# Shaping a nanobody against an Hpt domain

A histidine, the residue Hpt domains typically use to relay phosphoryl groups, sits on the largely helical surface considered here. The target is an Hpt domain protein from Planctomycetota, and the binder is a nanobody. Every structure and binding effect below is computed, with no measurement behind it.

Target sequence: MNSAVAAKRVLVSQLLAEDADMRDIVEEFVAGLDARVAELRAAYDRLDWDNLAMFAHRLKGAGGSYGYPDIGRIGAALEADFRVRRGDNFGAAIAELDELVRAARAGLSVR

Starting nanobody: DVQLQASGGGSVQAGGSLRLSCVASQNIFKDFLVGWYRQVPGSQRERVALIVENKIDYAGSVEGRFTISRDNAKNSIYLQMNNLKPEDSAVYYCRATGDGDYWGQGTQVTVSS

Numbering is sequential along each chain, with no antibody scheme. The starting nanobody is the first lead. Its CDR1 meets target His57 and Ser65, its CDR2 covers Met22, Ile25 and Tyr66, and its CDR3 reaches Glu18 and Lys60.

## Design 1: Glu53Val and Gly98Val

With Glu53Val and Gly98Val, the predicted binding verdict is strongly unfavorable. In CDR2, Glu53 forms a salt bridge with target Arg36 and a hydrogen bond with Tyr66, and valine can supply neither. In CDR3, valine adds bulk where Gly98 skims target Gly61, Gly64 and Ser65. Either could be responsible, since the variant cannot be placed reliably.

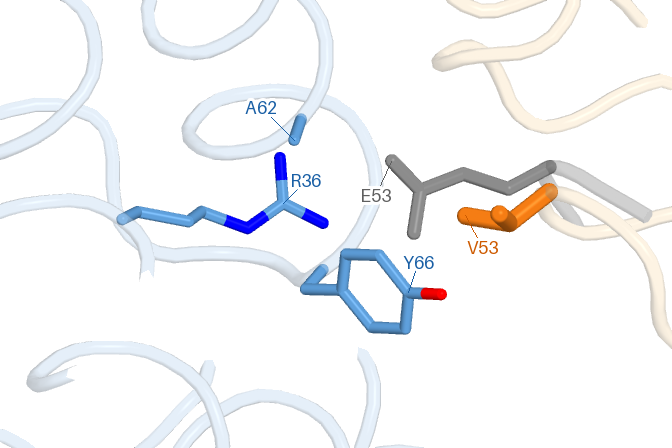
Glu53Val, overlaid on the earlier pose near target Arg36, Ala62 and Tyr66, with the old side chain gray, the new one orange and target residues blue. These views use one predicted model apiece and draw its polar contacts as dashes; the description keeps to bonds found in a majority of the models.

## Design 2: Leu50Ile and Lys55Glu

Once Leu50Ile and Lys55Glu are in CDR2, affinity is expected to be lower. Leu50 rests against target Met22, while Lys55 pairs with target Glu28. The charge reversal plausibly turns attraction into repulsion, but the pose is uncertain and isoleucine's different branching may contribute.

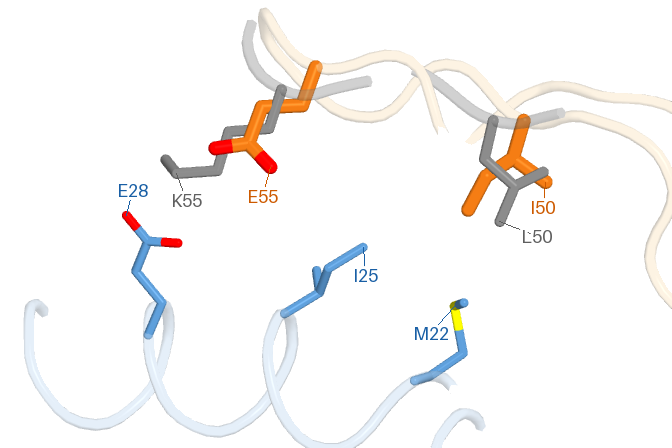
Lys55Glu and Leu50Ile with target Met22, Ile25 and Glu28.

## Design 3: Phe32Tyr and Gly98Ser

According to the prediction, the Phe32Tyr and Gly98Ser variant binds much like the current lead. Either ring at CDR1 position 32 only grazes the target. Ser98 gains a hydrogen bond to the backbone of target Gly61, while binder Asp99 loses its salt bridge to Lys60, so the changes may cancel. The starting sequence remains the lead.

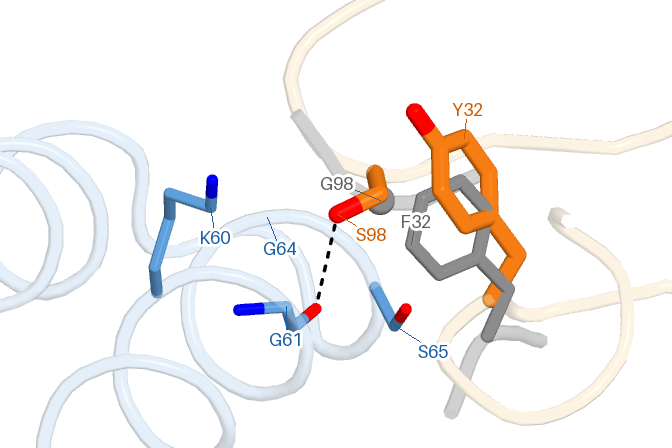
Gly98Ser and Phe32Tyr with target Lys60, Gly61, Gly64 and Ser65.

## Design 4: Asp57Ala and Asp99Ile

Together, Asp57Ala and Asp99Ile improve the nanobody's modelled binding. In CDR2, Asp57 lies against target Ile25, whereas alanine contacts Met22; removing a charge from this nonpolar patch probably eases its burial. In CDR3, Ile99 gives up the salt bridge but still leans on target Lys60, whose side chain is mostly hydrocarbon. Both substitutions enter the new lead.

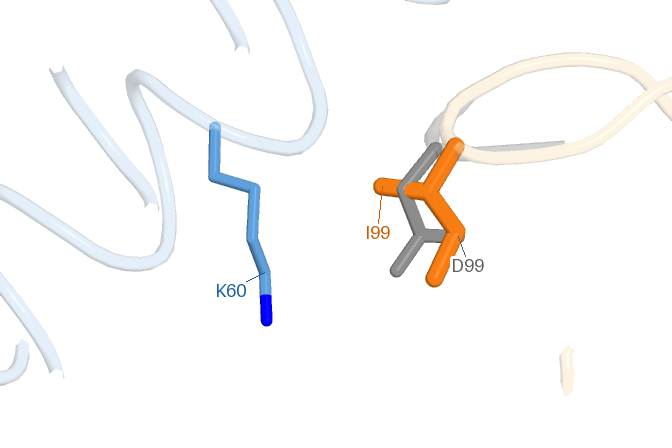
Asp99Ile beside target Lys60.

## Design 5: Val52Ile and Thr97Arg

Carrying Val52Ile and Thr97Arg, the nanobody is predicted to bind better than the current lead. The larger Ile52 extends CDR2 packing from target Tyr66 to Ile25 and Ser65. In CDR3, Arg97 keeps threonine's backbone hydrogen bond to target Ser65. Its long, positive side chain adds a salt bridge to Glu18 and hydrogen bonds to Gln14 and the Gly64 backbone. Either could explain the gain, and both are carried forward.

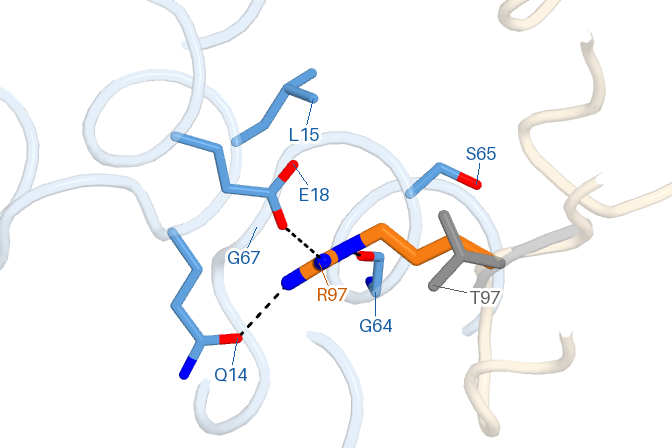
Thr97Arg with target Gln14, Glu18, Gly64 and Ser65.

## Design 6: Arg97Lys and Gly98Glu

When Arg97Lys and Gly98Glu are introduced, the computed complex is tighter. Lys97 retains the hydrogen bonds to target Gln14 and Ser65 but drops those contacts that arginine makes with Glu18 and Gly64. Glu98 only brushes the target, though its charge may suit nearby Lys60. Binder Ile99 moves from target Lys60 to Arg73. These contacts do not readily explain the improvement. This design becomes the lead.

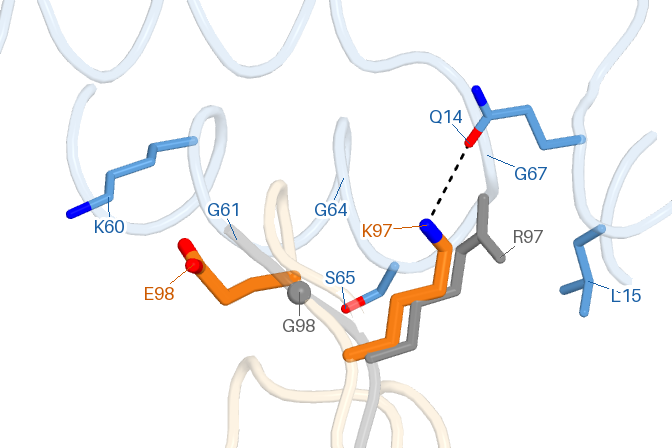
Arg97Lys and Gly98Glu with target Gln14, Lys60, Gly64 and Ser65.

## Design 7: Lys97Val and Glu98Gly

For Lys97Val with Glu98Gly, the predicted verdict is unfavorable. Valine preserves the backbone bond to target Ser65 but cannot hydrogen-bond to Gln14. Gly98 makes only glancing contact, as glutamate does, yet binder Ile99 leaves its seat on target Gly72 and Arg73. The pair may loosen CDR3 as a whole.

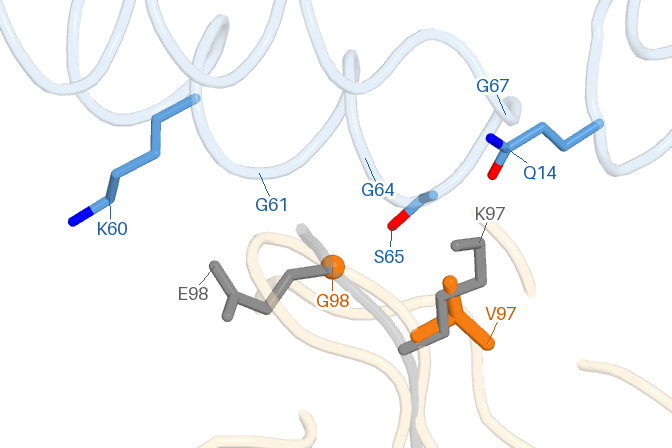
Lys97Val and Glu98Gly with target Gln14, Lys60, Gly64 and Ser65.

## Design 8: Phe32Trp and Glu98Lys

With Phe32Trp and Glu98Lys in place, expected affinity is much lower. Trp32, like phenylalanine, scarcely reaches target Ser65. Lys98 presses against target Gly61 and Lys60, bringing positive charges together. Repulsion is the likelier cause, although a cost from the larger ring cannot be excluded.

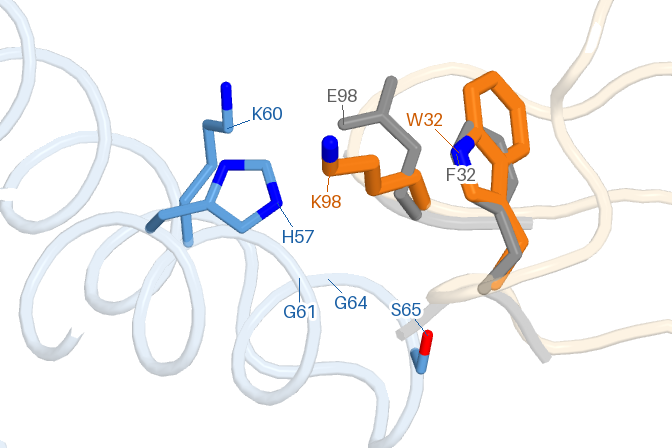
Glu98Lys and Phe32Trp with target His57, Lys60, Gly61 and Ser65.

## Design 9: Lys97Val and Ile99Ser

The prediction has the Lys97Val and Ile99Ser variant binding worse than the current lead. Val97 holds neither target Gln14 nor Ser65, and the small Ser99 finds no lasting partner in place of Gly72 and Arg73. Binder Asp31 also releases target His57, and Leu50 leaves Met22. Shortening both CDR3 side chains seems to unsettle the wider interface.

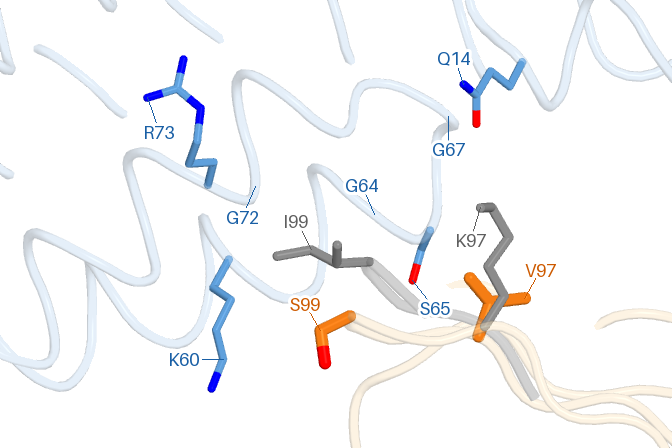
Lys97Val and Ile99Ser with target Gln14, Ser65, Gly72 and Arg73.

## Design 10: Asp31His and Ile52Glu

Asp31His and Ile52Glu make the nanobody bind far worse in the model. In CDR1, His31 trades the hydrogen bond to target His57 for contact with Arg58. Glu52 replaces nonpolar packing with bonds to target Arg36 and Tyr66, but binder Glu53 loses its own bridge to Arg36. The pose shifts, separating binder Leu33 from target Leu15 and binder Arg47 from Asp21. The new salt bridge appears merely to displace an existing one.

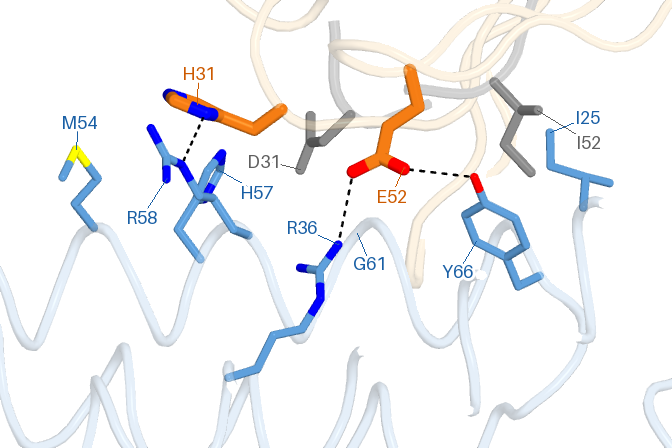
Ile52Glu and Asp31His with target Arg36, His57, Arg58 and Tyr66.

## Design 11: Asp31Ser and Lys97Ser

Bearing Asp31Ser and Lys97Ser, the nanobody is predicted to bind far worse than the current lead. Ser31 loses target His57 without finding a stable replacement. Ser97 falls short of target Gln14 and only skims Ser65, while binder Ile99 lifts off Gly72 and Arg73. Weakening CDR1 and CDR3 together may explain the large drop.

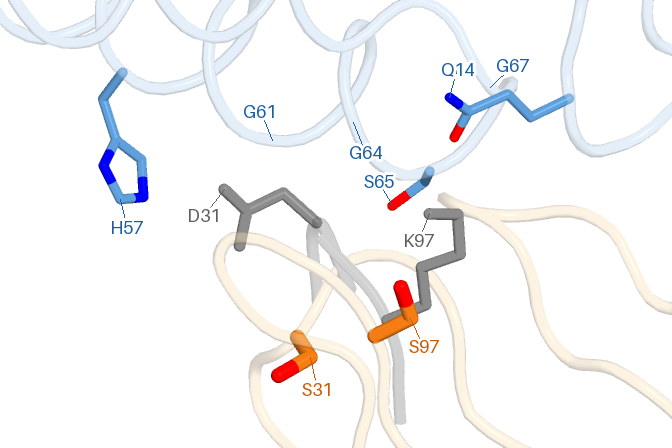
Lys97Ser and Asp31Ser with target Gln14, His57 and Ser65.

## Design 12: Asp31Ser and Lys55Trp

On introducing Asp31Ser and Lys55Trp, the computed complex is about as tight as the lead's. Here Ser31 exchanges target His57 for contact with Gly61 and a backbone hydrogen bond to Ser65. Trp55 replaces the salt bridge to target Glu28 by laying its ring across Ile25 and Glu28. Both old polar contacts seem replaceable when others compensate. Design 6 remains the lead.

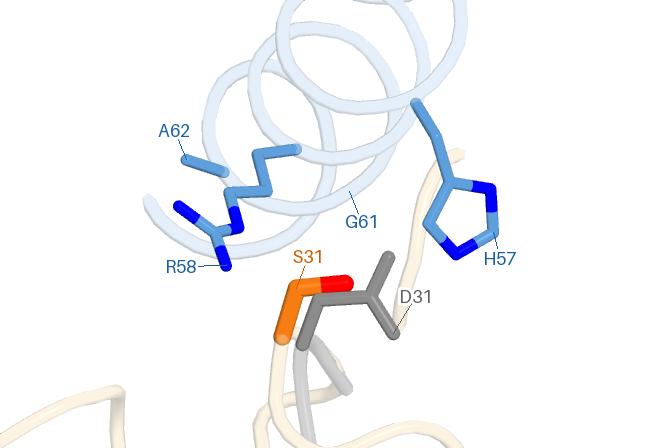
Asp31Ser with target His57, Arg58, Gly61 and Ala62.

## Design 13: Ala57Ser and Glu98Ser

Looking at Ala57Ser and Glu98Ser, the predicted verdict is neutral. Ser57 is small and uncharged enough to keep alanine's contact with target Met22. Ser98 again hydrogen-bonds to the target Gly61 backbone, perhaps making up for whatever glutamate contributes. Neither is retained.

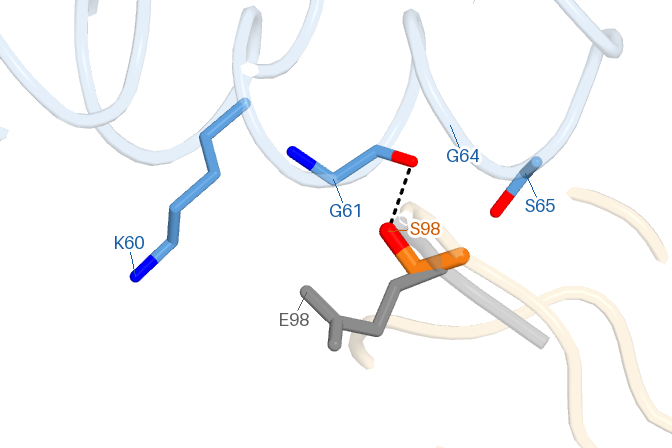
Glu98Ser with target Lys60, Gly61, Gly64 and Ser65.

## Design 14: Asp31Ser and Lys97Trp

Once Asp31Ser and Lys97Trp are present, predicted affinity falls sharply. Ser31 has no persistent partner, and Trp97 lies against target Gly64 and Ser65 without lysine's hydrogen bonds. Binder Leu33 loses target Leu15 and Ser65, and binder Arg47 loses Asp21. Since Design 12 tolerates Ser31, the bulky ring is the stronger suspect, alone or in combination.

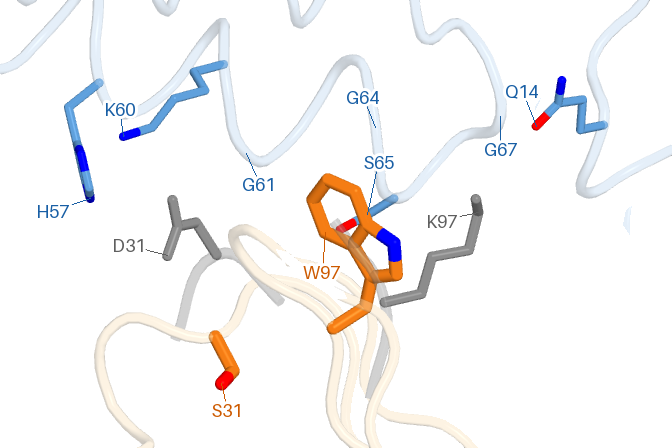
Lys97Trp and Asp31Ser with target Gln14, His57, Gly64 and Ser65.

## Design 15: Phe32Tyr and Lys97Val

According to the model, the Phe32Tyr and Lys97Val variant binds worse than the current lead. Tyr32 settles against target Gly61. Val97 keeps its backbone bond to target Ser65 but misses Gln14, and binder Leu50 leaves Met22. Every Val97 design has fared worse, which points to the missing lysine, although that substitution never appears alone.

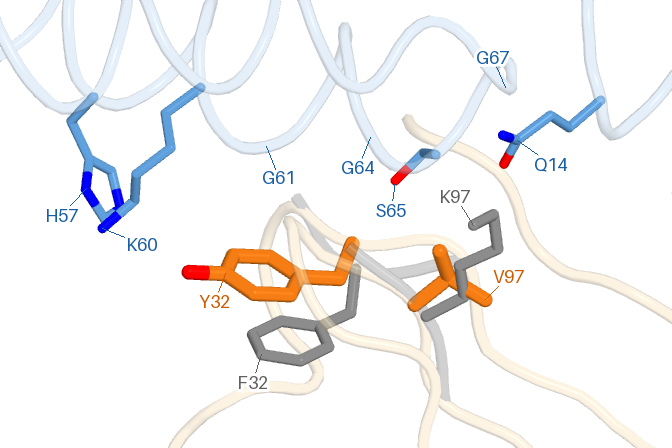
Lys97Val and Phe32Tyr with target Gln14, Gly61 and Ser65.

## Design 16: Leu50Val and Ile52Val

Leu50Val and Ile52Val leave modelled binding about the same. Val50 still reaches target Met22, while Val52 keeps Tyr66 and contacts Ile25 in place of Ser65. This nonpolar patch seems to accept somewhat smaller aliphatic side chains, hinting that position 97 matters more in the gain of Design 5. The lead is unchanged.

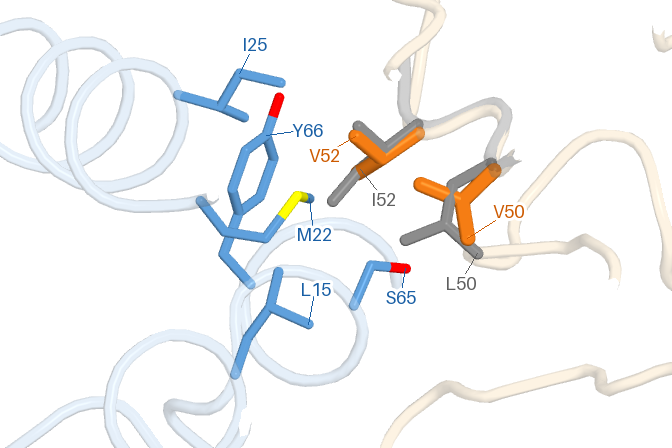
Ile52Val and Leu50Val with target Met22, Ile25, Ser65 and Tyr66.

## Design 17: Asp31Glu and Lys55Arg

Carrying Asp31Glu and Lys55Arg, the nanobody is expected to bind like the current lead. Glu31 leaves target His57 for Arg58, Gly61 and a backbone bond to Ser65, while binder Phe29 moves against His57. Arg55 preserves the salt bridge to target Glu28 and also touches Ile25. These charge-preserving substitutions rearrange contacts without evident benefit and are not kept.

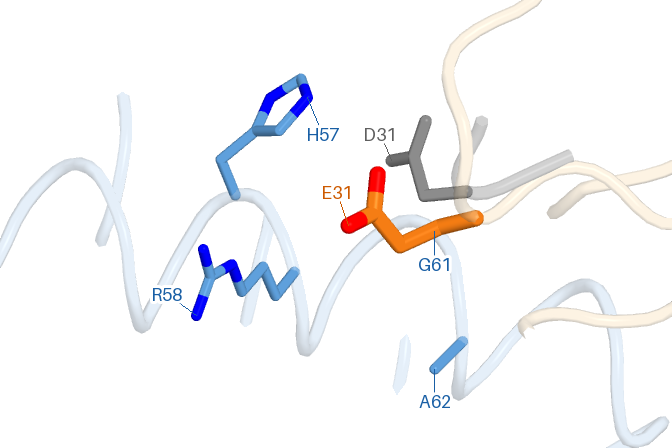
Asp31Glu with target His57, Arg58, Gly61 and Ala62.

## Design 18: Asp31Asn and Ile52Pro

When Asp31Asn and Ile52Pro are introduced, the predicted complex is much weaker. Asn31 loses the hydrogen bond to target His57. Pro52 contacts target Ile25 and Tyr66, but neighboring binder Glu53 now bonds to Tyr66 through backbone instead of side chain, suggesting that proline reshapes CDR2. Binder Ile99 also leaves target Arg73, and binder Asp101 approaches the like-charged Glu18.

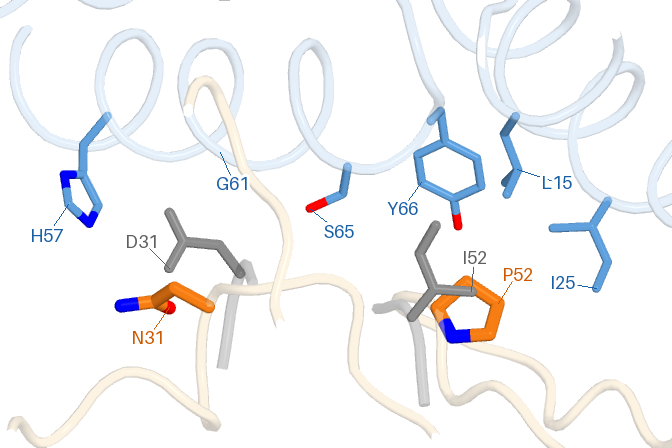
Ile52Pro and Asp31Asn with target Ile25, His57, Ser65 and Tyr66.

## Design 19: Glu98Ser and Ile99Arg

For Glu98Ser with Ile99Arg, the computed verdict is neutral. Ser98 bonds to the target Gly61 backbone. Arg99 lies along target Lys60 and Ala76 instead of Gly72 and Arg73, its hydrocarbon stem perhaps standing in for isoleucine. The lead is unchanged.

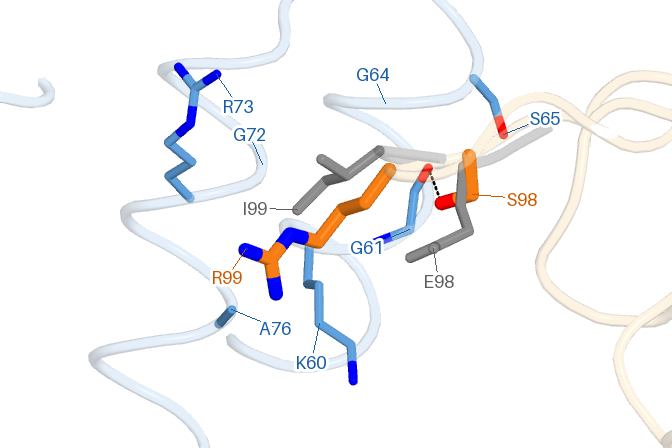
Ile99Arg and Glu98Ser with target Lys60, Gly61, Arg73 and Ala76.

## The resulting nanobody

Design 6 is the best overall, with a confidently modelled interface and far better predicted binding than the start. It carries Val52Ile, Asp57Ala, Thr97Lys, Gly98Glu and Asp99Ile.

Final sequence: DVQLQASGGGSVQAGGSLRLSCVASQNIFKDFLVGWYRQVPGSQRERVALIIENKIAYAGSVEGRFTISRDNAKNSIYLQMNNLKPEDSAVYYCRAKEIGDYWGQGTQVTVSS

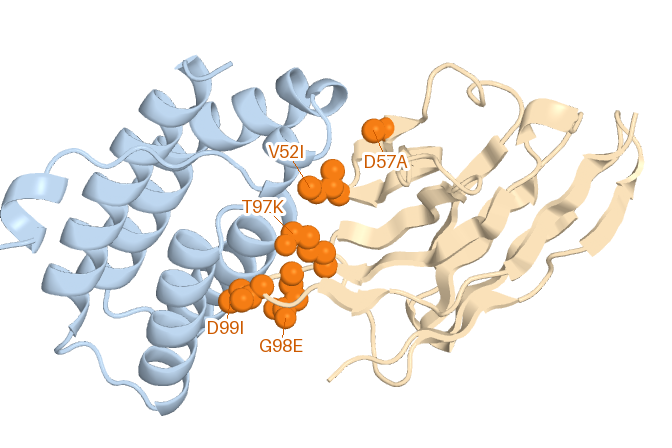
The final complex, with the target pale blue, the binder pale orange and side chains that differ from the start as orange spheres.

## What this target wants

The predictions favor a nonpolar core ringed by polar partners. Binder Leu33 meets target Leu15 and Ser65, and aliphatic residues at binder positions 50 and 52, with a small uncharged residue at 57, cover Met22 and Tyr66. Around them, binder Arg47 pairs with target Asp19 and Asp21, Tyr37 and Arg95 engage Glu18, and Glu53 holds Arg36 and Tyr66. Of these polar anchors, only Glu53 is varied.

In CDR3, the models favor a long, positive side chain at 97 that reaches target Gln14, glutamate or serine at 98, and a substantial side chain such as isoleucine or arginine at 99. Position 55 accepts lysine, arginine or tryptophan opposite target Glu28. Position 31 accepts aspartate, or glutamate or serine when these find other contacts.

The predictions disfavor valine, serine or tryptophan at 97, glutamate or proline at 52, loss of the acid at 53, and like charges facing target Glu28 or Lys60 from positions 55 and 98. Because all substitutions come in pairs, each preference remains an inference.